# A nanobody against a halobacterial Zn-ribbon protein

An arginine sat in the middle of the site, on a loop rich in aromatic residues and prolines. It belonged to the target, a Zn-ribbon domain-containing OB-fold protein from Halobacteria, and facing it was a nanobody of 117 residues. Every structure and binding effect described here was computed rather than measured.

Target sequence: MSDTTKPDAPEPSNATQEYWKATTEDQLVLPYCLDCEDYFFYPRGYCPNCMSANIEYREASGEAELVSYTTVYRPPAPSLQERAPYINAIVRLEEGVQMMSNIEAESEEHLEVGMPVEVTFVETSGEYKLPYFEPAGGE

Starting nanobody: EVQLVESGGGLVQTGGSLRLSCTASGSLLVFQILGWYRQVPGTQYELVAGINLKDITRYEDSVKGRFTISRDNAKNTLYLQMNSLKPEDTGMYYCAGEYIGQIRESWGQGTQVTVSS

Structure prediction before any mutation:
């Protein structure tokens, strides 16, 4: 079953199960390399800096900064074309790692590189959610 | 999306050598970790040999000293040199890469390695 207004559900692997399970509870988790004492993003279980398997998952704040963005009008995948246009982005998490995601905003008109964004969990066609980002409230 | 295609598998006698190649349709530098995987029966794929952007490597214990991972970024090709092969090295070998900054990876279709006694 597909809801054409929702993103496709992720397909977790054994390596990514903790990441996706956390999304069902509106939590963003990141792998942490115990040898480098630093976070990294892709949750496959090896540190991309030192190749260590000494990894644990820790909850991230969900706070980030917008690094770059672009509006996608004609995505190559047919399943994404029904959701176009959407805003693809790179964000830098407070923990110091970058990830690619989407920005939940009406348009890129109000987006600026460097602005604060915060995680928002978007429903999918399945049980897992996608950690997208939205402008954080200015004060 | 970068596509990966393996080659170099085949039948070899115990003690022999093979060199696997994995040719990418684009730059290998989009991957933060590249690796060779084989399937352990009843489980998911496990890393046989991996290499990061700094050329730091990791090997499964059973292959250390016998296998060497390397890459040629100019040719967009990842290699696995397999020496002193044993029957327990028999299996389907897959090349895979983890994209920087995404929960996404590319996998090849695999190449068969068969080591006879």
């Amino acid at each position: 079953m597909s809801d054409t207004t929702k993103p496709d559900a992720p397909e977790p692997s054994n390596a990514t199960q903790e990441y996706w399970k956390a999304t069902t509870e509106d939590q963003l988790v990141l792998p942490y390399c115990l040898d480098c004492e630093d976070y990294f993003f892709y949750p496959r279980g090896y540190c991309p800096n030192c190749m260590s398997a000494n990894i644990e998952y820790r909850e991230a704040s969900g706070e980030a900064e917008l690094v770059s963005y672009t509006t996608v009008y004609r995505p190559p995948a047919p399943s994404l074309q029904e959701r176009a246009p959407y805003i693809n982005a790179i964000v830098r998490l407070e923990e110091g790692v970058q990830m690619m995601s989407n920005i939940e905003a009406e348009s890129e008109e109000h987006l600026e590189v460097g602005m604060p964004v915060e995680v928002t969990f978007v429903e999918t066609s399945g049980e897992y959610k996608l950690p997208y980002f939205e402008p954080a409230g200015g004060e | 999306e970068v596509q990966l295609v393996e080659s170099g598998g085949g039948l070899v006698q115990t003690g022999g050598s093979l060199r696997l190649s994995c040719t990418a349709s684009g730059s290998l530098l989009v991957f933060q970790i590249l690796g060779w995987y084989r399937q352990v029966p009843g489980t998911q794929y496990e890393l046989v040999a991996g290499i990061n952007l700094k050329d730091i490597t990791r090997y499964e214990d059973s292959v250390k000293g016998r296998f060497t991972i390397s890459r040629d970024n100019a040719k967009n090709t990842l290699y696995l040199q397999m020496n002193s092969l044993k029957p327990e090295d028999t299996g389907m070998y897959y090349c895979a890469g983890e994209y920087i900054g995404q929960i996404r990876e590319s996998w090849g279709q695999g190449t068969q390695v068969t080591v006879s006694s």

Numbering runs sequentially along each chain, with no antibody scheme. The arginine, target R44, formed salt bridges with E98 and E105 of the nanobody's CDR3, while CDR1 and CDR2 lay against the target loop around P48 and M51. Each mutant was built on and compared with the best design so far, called the reference.

## 1. G to S at position 50 and E to D at position 98

Together these swaps reduced predicted binding. In CDR2, G50 had only grazed target M51, whereas serine hydrogen-bonded to target Y46. D98 kept the glutamate's packing against target Y42 and R44, along with the salt bridge. These contacts did not explain the loss, and neither swap could be blamed alone.

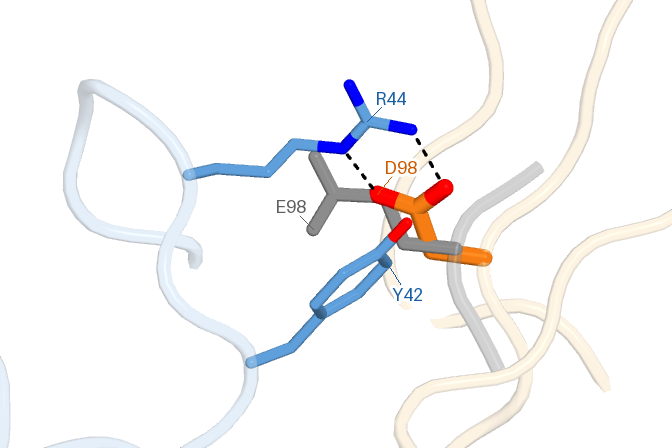
E to D at position 98 beside target Y42 and R44, with the old side chain gray, the new one orange and target residues blue. Only one of the repeated predictions is pictured each time, with dashes for its possible hydrogen bonds; a bond that most other predictions lack is treated as absent in the text.

## 2. I to V at position 56

Predicted binding was essentially unchanged. Valine rested against target C50 and M51 as isoleucine had, suggesting that the extra methyl group added little at this CDR2 position. The reference kept isoleucine.

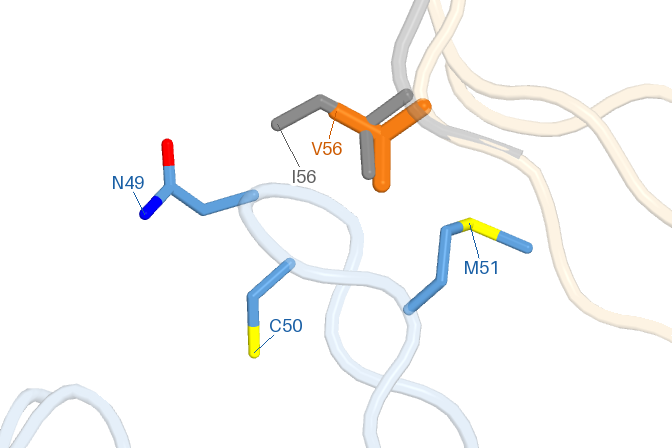
I to V at position 56, with target N49, C50 and M51.

## 3. E to K at position 105

This charge reversal in CDR3 reduced predicted binding. Glutamate had packed against and hydrogen-bonded to target Y42 while pairing with R44. Lysine found no lasting partner, plausibly because the arginine repelled it. Binder Y37 and E98 gained hydrogen bonds to target Y46, but Q32, G101 and I103 lost their respective contacts with target P48, M100 and W20.

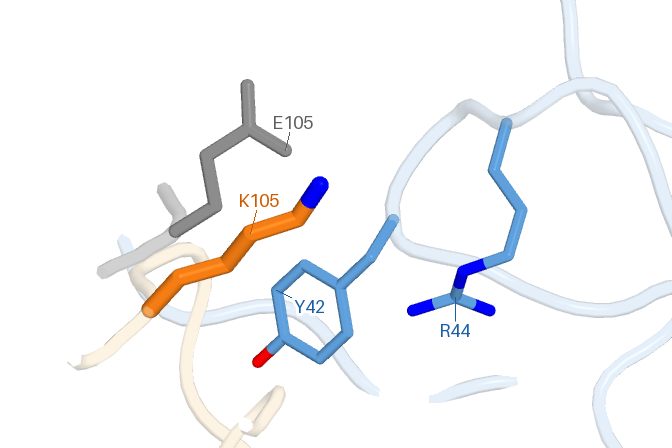
E to K at position 105, with target Y42 and R44.

## 4. Q to M at position 32 and R to D at position 58

Predicted binding was sharply reduced. Q32 in CDR1 had touched target P48, and R58 in CDR2 had lain across target Y46, M51 and A53, hydrogen-bonding to the M51 backbone. The mutant could not be placed reliably on the target. Aspartate lacks arginine's reach and donor groups, but either swap might have been responsible.

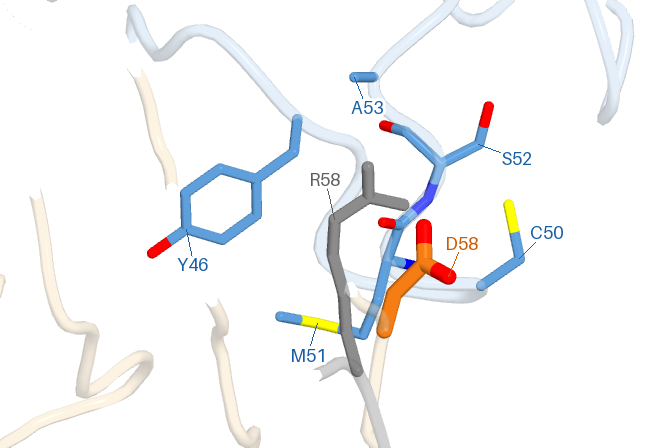
R to D at position 58, with target Y46, M51 and A53.

## 5. I to R at position 33

Arginine here greatly reduced predicted binding. The CDR1 isoleucine had nestled among target Y46, P48 and M51, and the mutant gave no dependable binding geometry. A long, charged side chain was probably a poor match for this largely nonpolar patch.

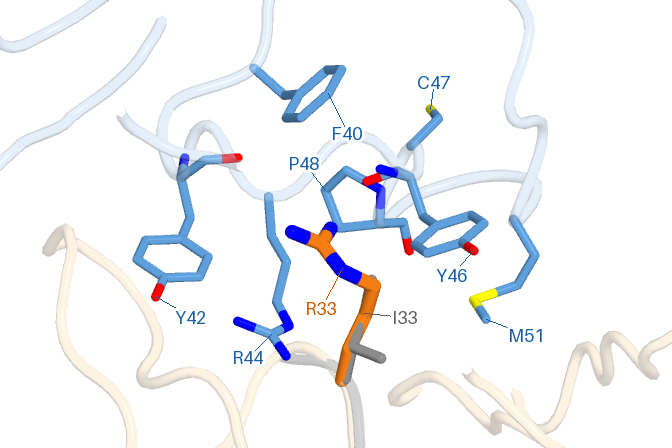
I to R at position 33, laid onto the reference pose near target Y46, P48 and M51.

## 6. Q to L at position 32

With leucine, predicted binding was reduced. Both side chains packed against target P48, so the contacts offered no clear cause. Glutamine's polar amide or its unbranched stem may have suited the position better.

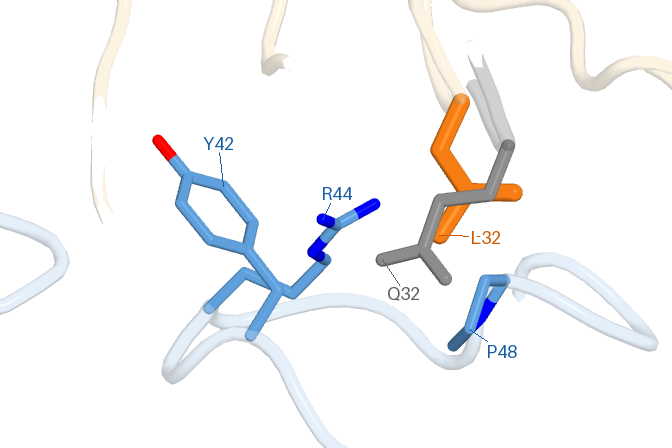
Q to L at position 32, with target Y42, R44 and P48.

## 7. Q to F at position 32

Phenylalanine reduced predicted binding by a wide margin. The ring still met target P48, but binder I103 lost its packing against target Y42. The added bulk may have disturbed how CDR3 sat on the same target loop.

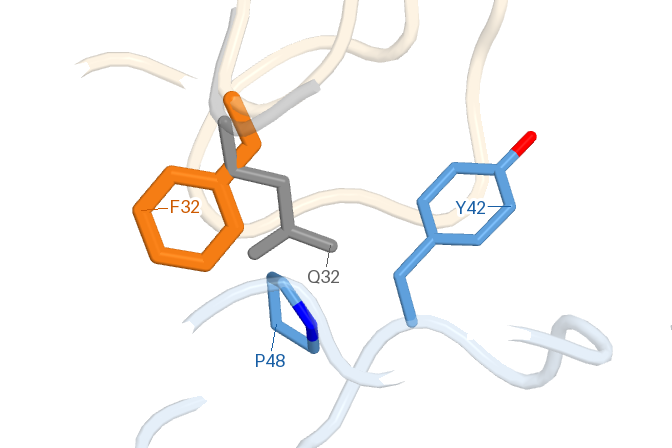
Q to F at position 32, with target Y42 and P48.

## 8. R to F at position 58 and R to I at position 104

The pair left predicted binding severely reduced, and the modelled complex was too uncertain to interpret. R104 in CDR3 had only brushed target Y42, whereas R58 had made a hydrogen bond to the target M51 backbone that a phenyl ring cannot supply. That made position 58 the likelier cause, although it was not tested alone.

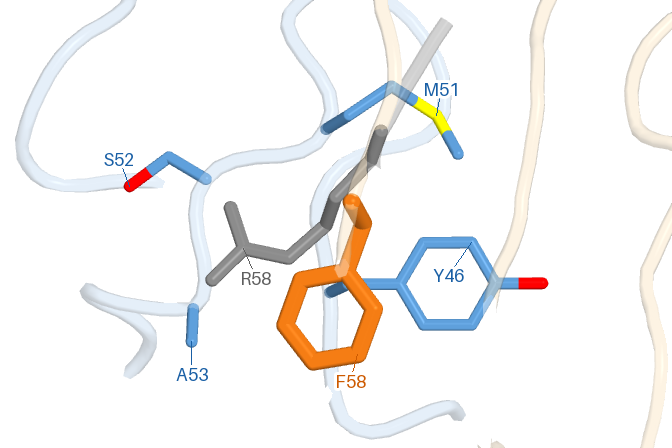
R to F at position 58, with target Y46, M51, S52 and A53.

## 9. I to L at position 33

Predicted binding was reduced by this exchange of isomers. Leucine still reached target M51 but lost isoleucine's contacts with Y46 and P48. Since the two are similarly hydrophobic, the patch appeared to select for shape as well.

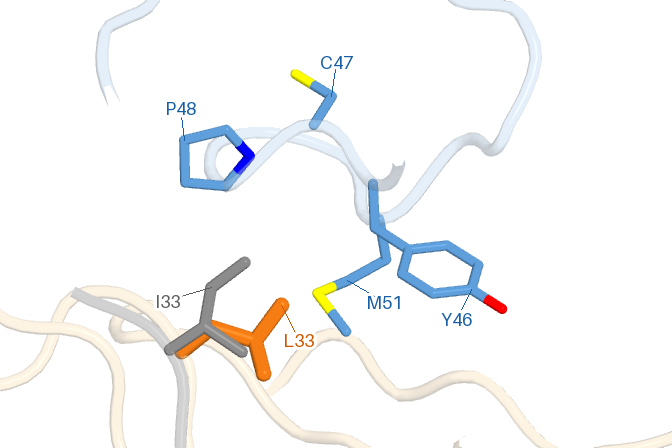
I to L at position 33, with target Y46, P48 and M51.

## 10. I to M at position 103

Methionine left predicted binding about the same. Like the CDR3 isoleucine, it settled against target Y19, W20, F41, Y42 and P43, a mostly aromatic cluster that apparently accepted another hydrophobic shape. Elsewhere, binder R58 and G101 lost their hydrogen bonds to the target backbone at M51 and M100. The swap was not kept.

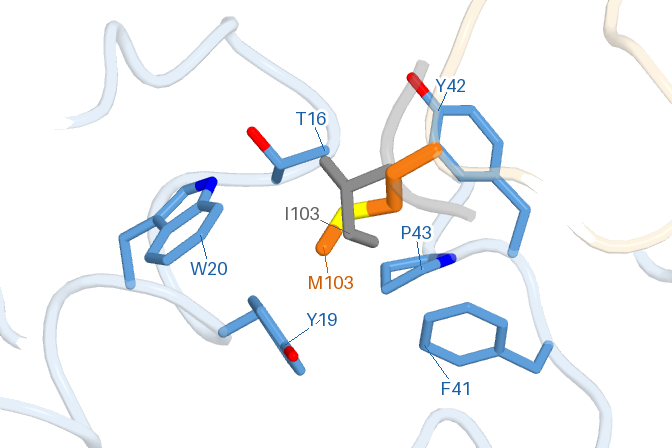
I to M at position 103, with target Y19, W20, F41, Y42 and P43.

## 11. Q to H at position 32 and I to P at position 56

This mutant showed greatly reduced predicted binding. Q32 had contacted target P48, and I56 target C50 and M51, but no trustworthy arrangement emerged for their replacements. Proline might have distorted CDR2, or the histidine ring might have fitted poorly; the effects could not be separated.

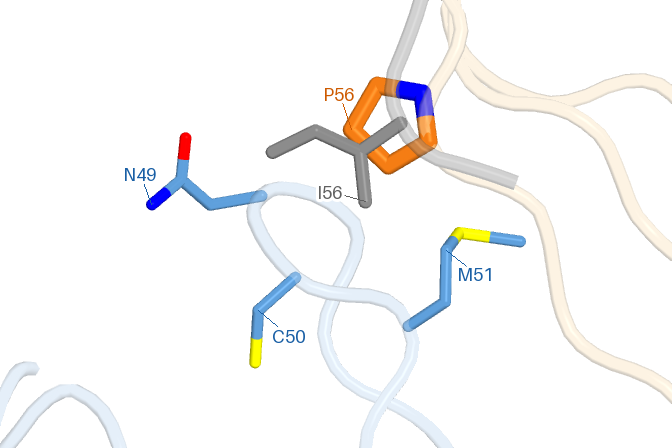
I to P at position 56, with target N49, C50 and M51.

## 12. Q to E at position 102 and I to V at position 103

These CDR3 swaps made no appreciable difference to predicted binding. Glutamate leaned on target M100 as glutamine had, and valine retained the contacts with the aromatic cluster while adding target T16. The preserved packing fitted the neutral result, and the starting design remained the reference.

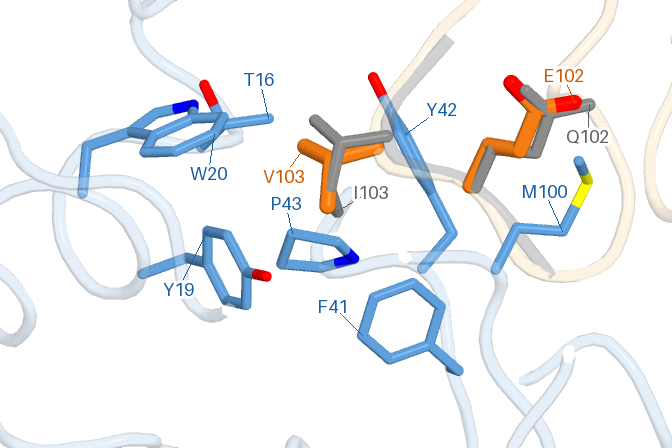
Q to E at position 102 and I to V at position 103, with target T16, Y19, W20, F41, Y42 and M100.

## 13. N to T at position 52

Threonine improved predicted binding. The CDR2 asparagine had hydrogen-bonded to the backbone of target P48 and N49 and packed against P48 and M51. Threonine kept only the packing, so no new contact accounted for the gain. Its compact, branched side chain may have suited this nonpolar surface, and hydrogen bonds need not repay the cost of shedding water. This mutant became the reference.

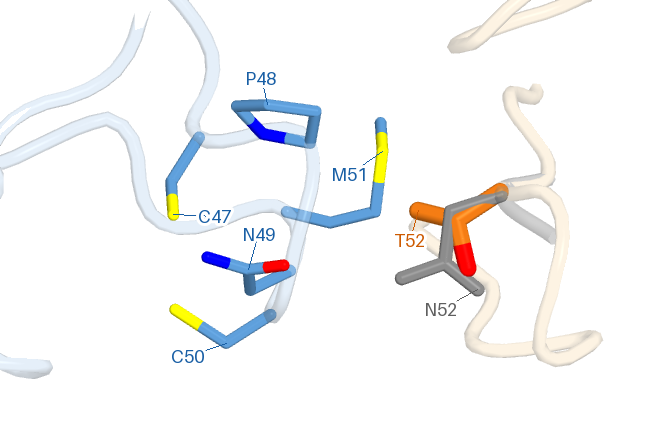
N to T at position 52, with target P48, N49 and M51.

## 14. L to I at position 28 and G to Y at position 101

Predicted binding improved with this pair. Position 28 in CDR1 made no persistent target contact before or after. In CDR3, tyrosine preserved glycine's main-chain hydrogen bond to target M100 and added packing against target I90, Q98 and M99. The newly covered surface was a plausible cause, though neither swap was tested separately. Both joined T52 in the reference.

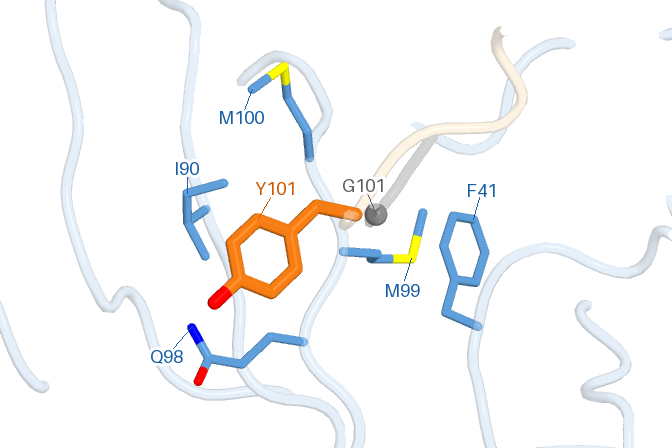
G to Y at position 101, with target I90, Q98, M99 and M100.

## 15. E to D at position 98

Made alone, this swap improved predicted binding and was carried forward. The shorter acid kept the salt bridge and packing with target R44, traded target Y42 for P43, and gained a hydrogen bond to the R44 backbone, which suggested a closer fit. In mutant 1 the same swap had made no such bond, but there it came with S50 and without I28, T52 and Y101. Its effect may therefore have depended on its surroundings, or been masked by the serine.

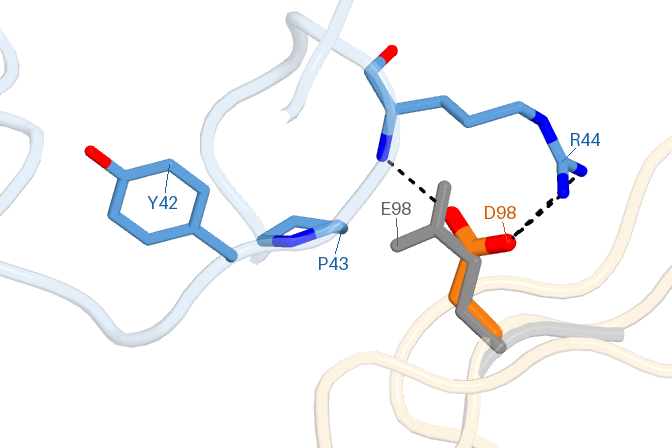
E to D at position 98, with target Y42, P43 and R44.

## 16. I to P at position 103

Predicted binding was strongly reduced, and the swap was dropped. Proline still touched target Y19, W20, F41 and Y42 and exchanged T16 for P43, while framework Y37 of the binder lost its packing against target R44. Because methionine and valine had been tolerated in the earlier background, proline's constraint on the CDR3 backbone seemed a likelier cause than its size.

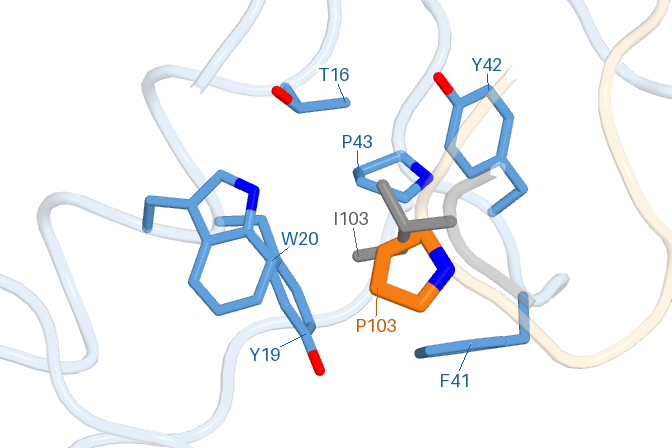
I to P at position 103, with target T16, Y19, W20, F41, Y42 and P43.

## The final design and what the target favored

The best design was mutant 15, carrying L to I at position 28, N to T at position 52, E to D at position 98 and G to Y at position 101. Its predicted binding was greatly improved over the start, and its interface was modelled with confidence.

Final nanobody: EVQLVESGGGLVQTGGSLRLSCTASGSILVFQILGWYRQVPGTQYELVAGITLKDITRYEDSVKGRFTISRDNAKNTLYLQMNSLKPEDTGMYYCAGDYIYQIRESWGQGTQVTVSS

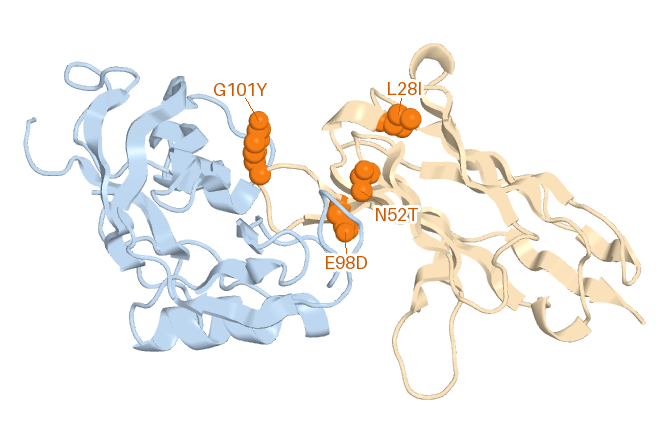
The whole final complex, with the target pale blue, the binder pale orange and the side chains that differ from the start as orange spheres.

The predictions favored a binder that surrounded target R44 with acids and aromatics: a short aspartate at 98, a glutamate at 105, and framework Y37 and W107. Along the target loop from Y46 to M51, they favored close packing by branched side chains, with isoleucine at 33, threonine at 52, and isoleucine or valine at 56. Binder Q32, which finally hydrogen-bonded to the target F41 backbone, fared better than its replacements. Binder R58 also looked worth keeping, although it was only changed in double mutants.

In CDR3, position 103 suited a hydrophobic side chain against the target's aromatic cluster, and tyrosine at 101 appeared to extend the interface usefully over the target's strands. The changes the predictions argued against were a positive charge at 105, arginine or even leucine at 33, leucine or phenylalanine at 32, and proline at 103.